# A nanobody against a LuxR-type helix-turn-helix domain

The starting design is a nanobody modelled against an HTH luxR-type domain-containing protein from Actinomycetes. Its CDR2 loop lies along one target surface, CDR3 reaches a neighbouring helix, and framework residues meet the target's N-terminal loop. All structures and binding outcomes here are computed predictions, not laboratory measurements.

Target: MAEPPAPGVAALTAQEEQIAQLAASGLTNKEIAHRLFLSHRTVGAHLYRVFPKLGVTSRAGLRDALGSGGSGGRAMPSRTPRPPP

Starting nanobody: EVQLVESGGGVVQPGGSLRLSCAASGSTVSRSVMAWYRQAPGKQRELVALINASGNILSADSVKGRFTISRVNAKDTVYLQMNSLRPEDTALYYCYMLRNRGGVLSQYWGQGTLVTVSS

The two are predicted to dock like this:
């Protein structure tokens, strides 16, 4: 029996999905860490592993790589730790 | 709901070419990360190539220059053109979709199509 497609070899783990989505919405590693009760170092490590799974080289490309829910059309703040109103 | 159906696998000699297709239903492919993964016997599943929603493409070093992923959004279909095939490319090839719907990510896999490269 060949090994089944295990969750551990799936492209993103559930936590990686959460972190990727939050980063794509503009949250910093520290903000994500606070929200998920992780260290910001741990968030950074997860994002680093996520980037090649999404075809991006930096967090700046995450929103576009994920399609931002299709017809959203929202501009992401590129430098602010939280989106402006 | 989302289904991915691969086709195009088969047996081919070294140096040959093959084109895999992945037809998506229940979702579009234009706003998703689409990828091909492969799993050879006794090995972990590995990324072969991807194309994300912005159109950026990434390929594994082992297939760079030989395999090309492409997407035809109007057909909700993704392709993997495989050239200069070698025995180490023998594997089950899986289509993968990371779908983003309203900020919620979901992952989907096809059933796999077998590629065998043998002399």
């Amino acid at each position: 029996m060949a090994e089944p497609p295990a969750p551990g070899v799936a492209a993103l783990t559930a936590q990686e999905e959460q972190i990727a989505q939050l980063a794509a919405s503009g949250l910093t590693n520290k903000e994500i860490a606070h929200r998920l009760f992780l260290s910001h170092r741990t968030v950074g490590a997860h994002l680093y592993r996520v980037f090649p799974k999404l075809g991006v080289t930096s967090r700046a490309g995450l929103r576009d790589a994920l399609g931002s829910g299709g017809s959203g059309g929202r501009a992401m703040p590129s430098r602010t730790p939280r989106p402006p109103p | 709901e989302v289904q991915l159906v691969e086709s195009g696998g088969g047996v081919v000699q070294p140096g040959g070419s093959l084109r895999l297709s992945c037809a998506a239903s229940g979702s579009t492919v234009s706003r998703s990360v689409m990828a091909w993964y492969r799993q050879a016997p006794g090995k972990q599943r590995e990324l072969v190539a991807l194309i994300n929603a912005s159109g950026n493409i990434l390929s594994a070093d082992s297939v760079k220059g030989r395999f090309t992923i492409s997407r035809v959004n109007a057909k909700d279909t993704v392709y993997l053109q495989m050239n200069s095939l070698r025995p180490e490319d023998t594997a089950l090839y899986y289509c993968y979709m990371l779908r983003n719907r309203g900020g919620v990510l979901s992952q989907y896999w096809g059933q796999g199509t077998l590629v065998t490269v043998s002399s």

Residues are numbered sequentially along each chain, without an antibody numbering scheme. Every substitution is in the nanobody, and each design is made from and compared with the best design so far.

## CDR3 and the edge of CDR2

What does L105W do in CDR3, where leucine rests against target E17, Q21 and L66? It is predicted to be severely damaging. No reliable pose emerges, probably because the indole ring is too bulky for the space among these helical residues.

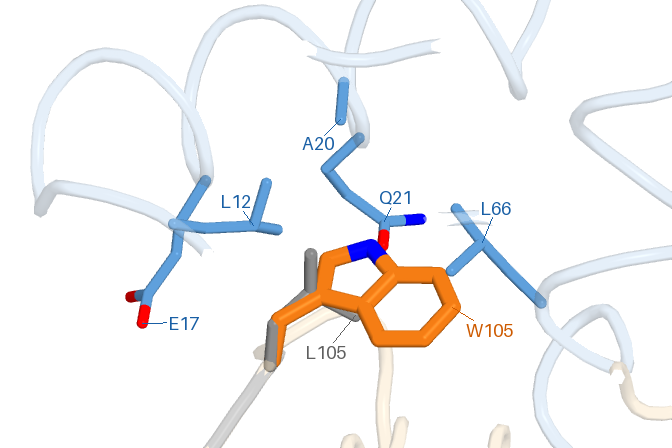
L105W laid onto the earlier pose, with the old side chain gray, the new one orange and target L12, E17, A20, Q21 and L66 blue. Here and below, any dashes link polar atoms that lie close in one sampled model; the description keeps to bonds found in a majority of the models.

How does L58N fare in CDR2, replacing a leucine that lies on target P52 and G55? The substitution is predicted to be advantageous and is carried forward. Asparagine hydrogen-bonds to the backbone of target P52, suggesting that this spot suits a polar partner. The gain comes despite lost hydrogen bonds from binder S54 to target D64 and from binder Q107 to target E17.

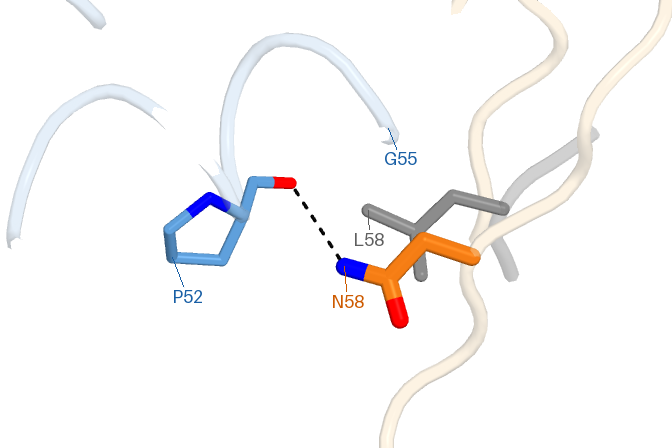
L58N beside target P52 and G55.

What follows if N58T replaces that asparagine, with its bond to target P52? This is predicted to be damaging, so N58 stays. Threonine only grazes target G55, the pose moves, and binder L50 loses contact with the same glycine. Polarity alone seems insufficient: the shorter, branched side chain may not reach the backbone.

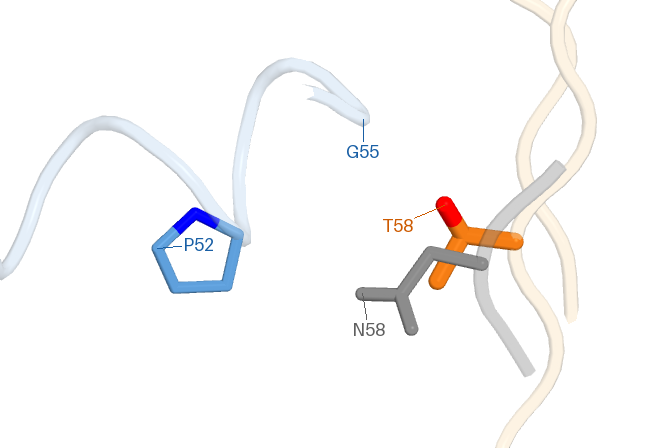
N58T beside target P52 and G55.

## CDR2 and the leucines of CDR3

Binder N52 in CDR2 hydrogen-bonds to the backbone of target L54 and G55 and touches A65, so what comes of N52F? Heavy damage is predicted, and the complex cannot be placed with confidence. A phenyl ring cannot make the amide's hydrogen bonds and probably needs more room.

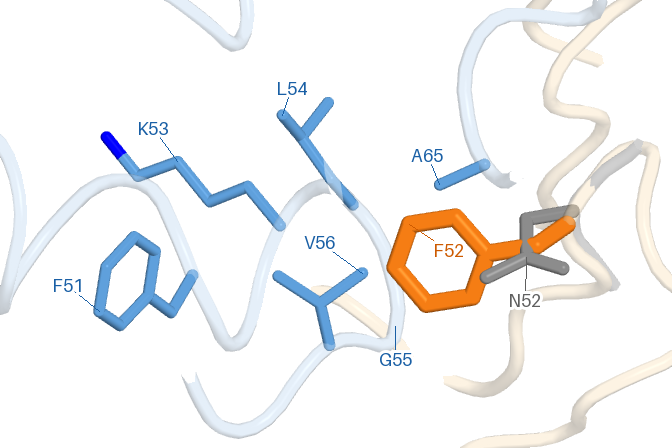
N52F laid onto the earlier pose, near target L54, G55 and A65.

How does L105H perform, given that the leucine contacts target E17, Q21 and L66 and now also bonds to Q21 through its backbone? It is predicted to be highly damaging, with no dependable binding mode. Histidine is much smaller than tryptophan, so size may not be the whole problem. Flat rings may simply fit worse here than a branched aliphatic chain.

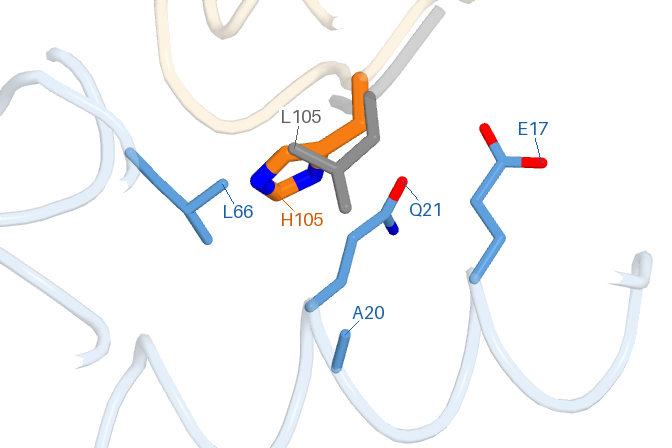
L105H laid onto the earlier pose, near target E17, A20, Q21 and L66.

What happens with L98F, at a CDR3 leucine that leans on target L12? The prediction is that it is severely damaging, and the pose becomes uncertain. Phenylalanine keeps the hydrophobic character, so its larger, more rigid shape is the likely difficulty.

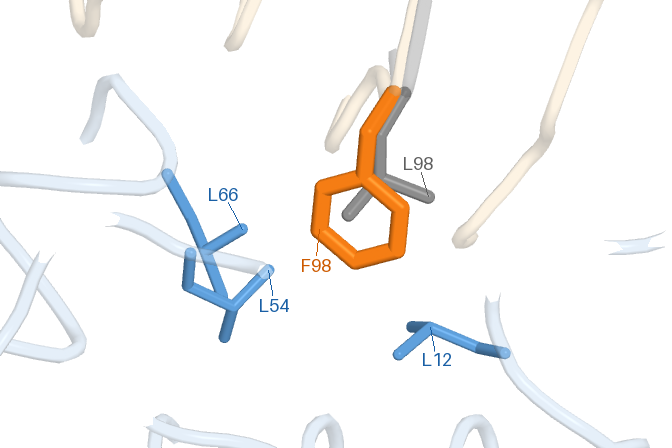
L98F laid onto the earlier pose, near target L12, L54 and L66.

Binder S54 in CDR2 sits against target D64; what is the effect of S54N? This modest enlargement is predicted to be strongly damaging, leaving no trustworthy pose. The contacts do not explain so large an effect, though the loop may need a small residue here.

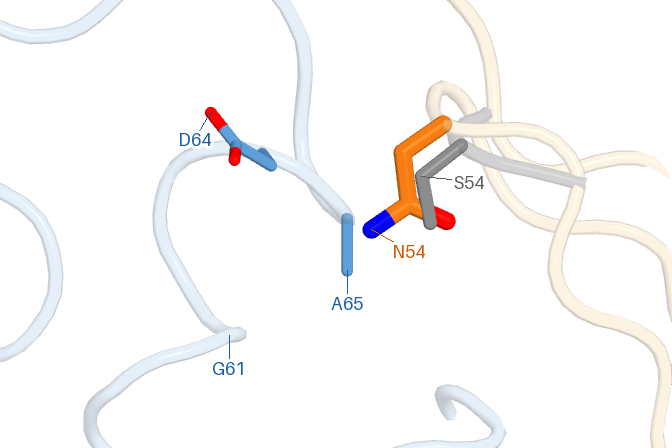
S54N near target G61, D64 and A65.

What about N52W, again replacing the amide that bonds to target L54 and G55 and touches A65? It too is predicted to be very damaging, and no convincing complex forms. Tryptophan has a hydrogen-bond donor, but on a large ring. Together with phenylalanine, it suggests that this site needs a compact polar group.

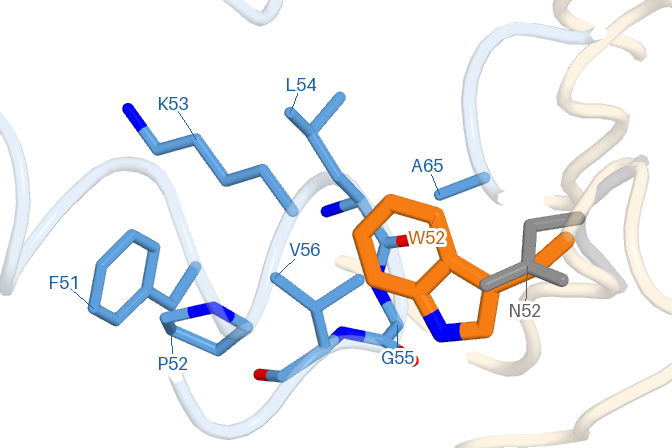
N52W laid onto the earlier pose, near target L54, G55 and A65.

How does A53K turn out, where the CDR2 alanine shares a backbone-to-backbone hydrogen bond with target A65? It is predicted to be severely damaging, with the nanobody's position left unresolved. Lysine has the same backbone groups, but its long, charged side chain may keep the two chains from approaching closely.

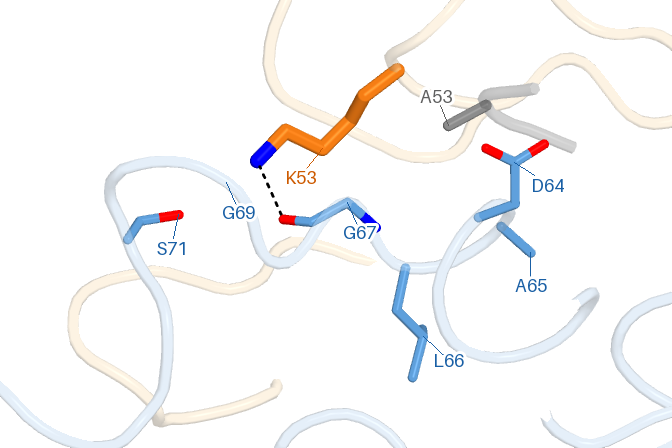
A53K near target D64, A65, L66 and G67.

What does L50F bring to CDR2, where leucine currently covers target K53, L54 and G55? The substitution is predicted to be highly damaging and yields no credible pose. As at binder position 98, an aromatic ring may overfill a space that leucine fits.

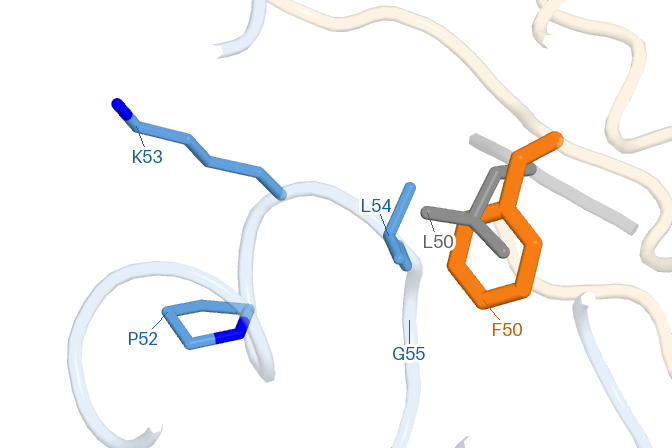
L50F near target P52, K53, L54 and G55.

## Along the CDR3 loop

Binder G103 has only glancing contact with target Q21 and G70, so what does G103M change? It is predicted to be tolerated, with about the same result, and is not kept. Methionine lies against target S25 and its backbone bonds to target Q21, while binder L105 loses its own backbone bond to Q21. These changes may roughly cancel.

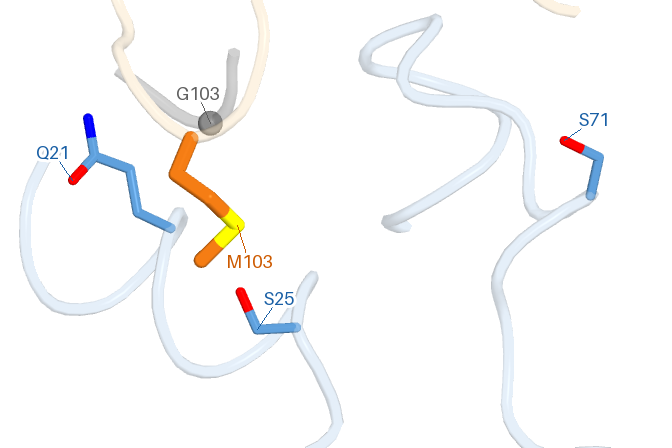
G103M near target Q21, S25 and S71.

What results from Q107R, where glutamine bonds to the backbone of target A11 and L12 and rests on L12? It is predicted to be advantageous and joins N58 in the best design so far. Arginine keeps the bond to target L12 and forms a salt bridge with target E17, a likely source of the gain.

The framework contacts also rearrange, and may contribute. Binder E46 meets target G8, and binder L47 both touches target V9 and pairs with its backbone. Binder R45, Y96 and W109 lose contact with target V9, A11 and A10, respectively.

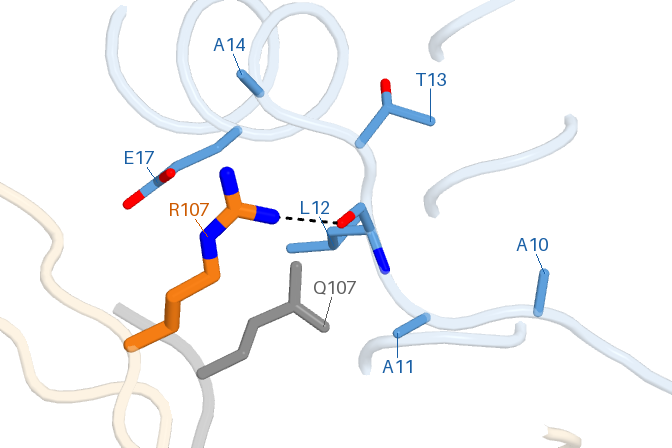
Q107R near target A11, L12 and E17.

With R107 in place, how does G103N do at a glycine that just brushes target Q21? It is predicted to be tolerated, making little difference, and glycine is retained. Asparagine merely skims target Q21, S25 and S68. Since methionine was also neutral, this position probably lies at the rim of the interface.

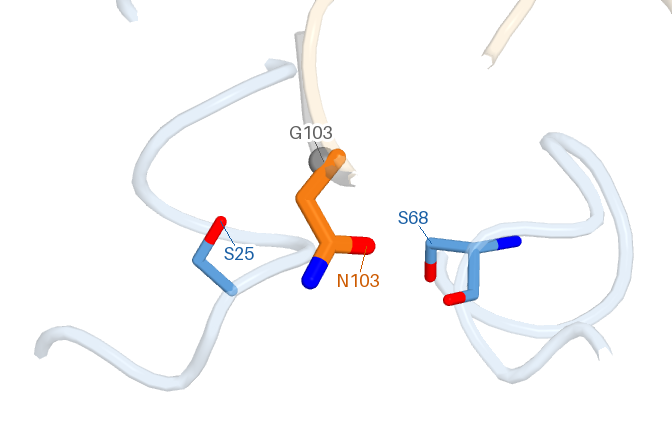
G103N near target S25 and S68.

How does L105H behave in this background, where leucine still contacts target E17, Q21 and L66 and bonds to Q21 through its backbone? Once more it is predicted to be severely damaging, although this time there is a pose to inspect. Histidine touches target Q21 and L66 and bonds to the L66 backbone. It gives up the E17 contact and the Q21 bond, and binder L50 slips off target G55. The new hydrogen bond apparently cannot make up for leucine's fit.

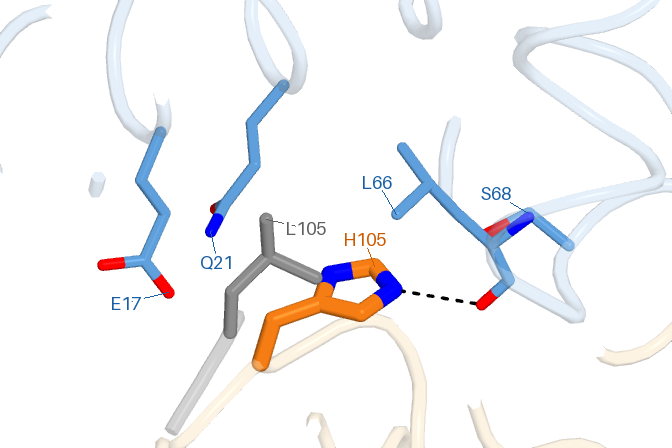
L105H with the old binder laid onto the new pose, near target E17, Q21, L66 and S68.

What does L98Q do to the leucine that lies against target L12? Severe damage is predicted, and no pose can be trusted. Glutamine is similar in size but polar, whereas phenylalanine was hydrophobic but larger. The site seems to need both leucine's shape and its nonpolar surface.

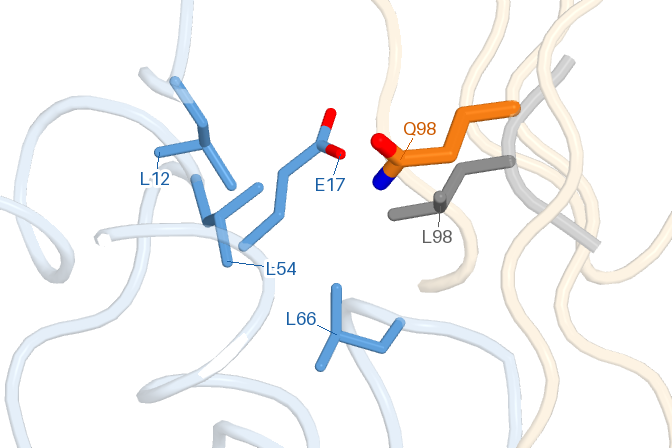
L98Q near target L12, E17, L54 and L66.

Binder N100 hydrogen-bonds to the backbone of target L66; what is the outcome of N100L? The substitution is predicted to be advantageous and is kept. Leucine bonds to that backbone through its own main chain, while settling against target L66 and S68. Binder A53 gains contact with target A65, and binder L98 with target L66. The likely benefit is added nonpolar contact while a hydrogen bond to the target backbone remains.

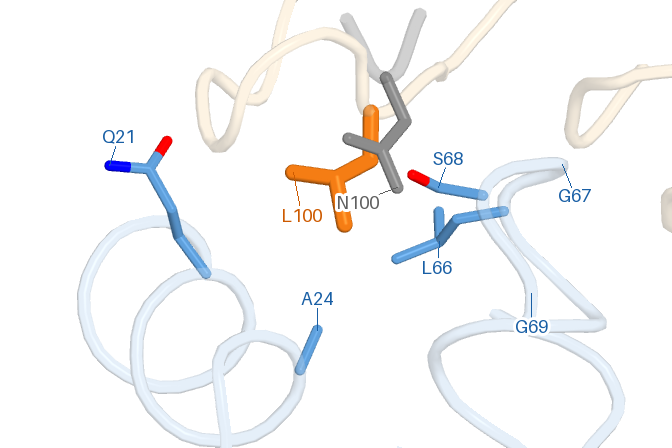
N100L near target L66, G67 and S68.

## What this target wants from a binder

The best design overall carries L58N+N100L+Q107R. It is predicted to be far better than the start, and its interface is modelled with confidence.

Final nanobody: EVQLVESGGGVVQPGGSLRLSCAASGSTVSRSVMAWYRQAPGKQRELVALINASGNINSADSVKGRFTISRVNAKDTVYLQMNSLRPEDTALYYCYMLRLRGGVLSRYWGQGTLVTVSS

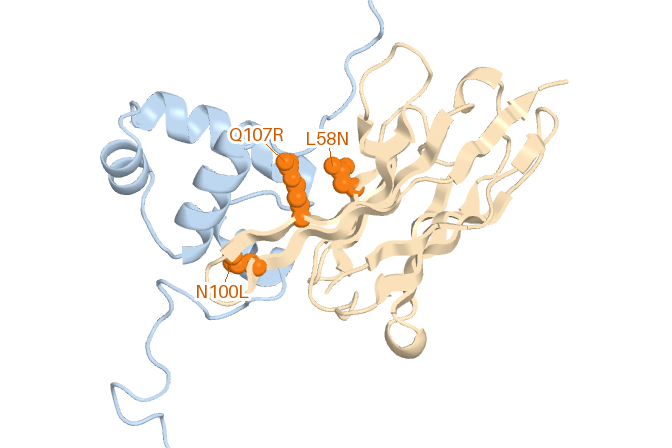
The final complex, with the target pale blue, the binder pale orange and the side chains that differ from the start shown as orange spheres.

In CDR2, the predictions favor asparagines at binder positions 52 and 58, hydrogen-bonding to the backbone of target P52, L54 and G55. Beside them they favor leucine at 50 and small residues at 53 and 54.

In CDR3, they favor leucines at binder positions 98, 100 and 105, gathered around target L66, and arginine at 107 to pair with target E17. Position 103 accepts methionine or asparagine without clear gain. The framework also meets target G8, V9 and A11, but its side-chain preferences are untested.

The predictions argue against aromatic rings at binder positions 50, 52, 98 and 105, glutamine at 98, threonine at 58, lysine at 53 and asparagine at 54. Overall, they favor compact amides facing the target's backbone, closely fitting aliphatic side chains around its L66, and a positive charge beside its E17.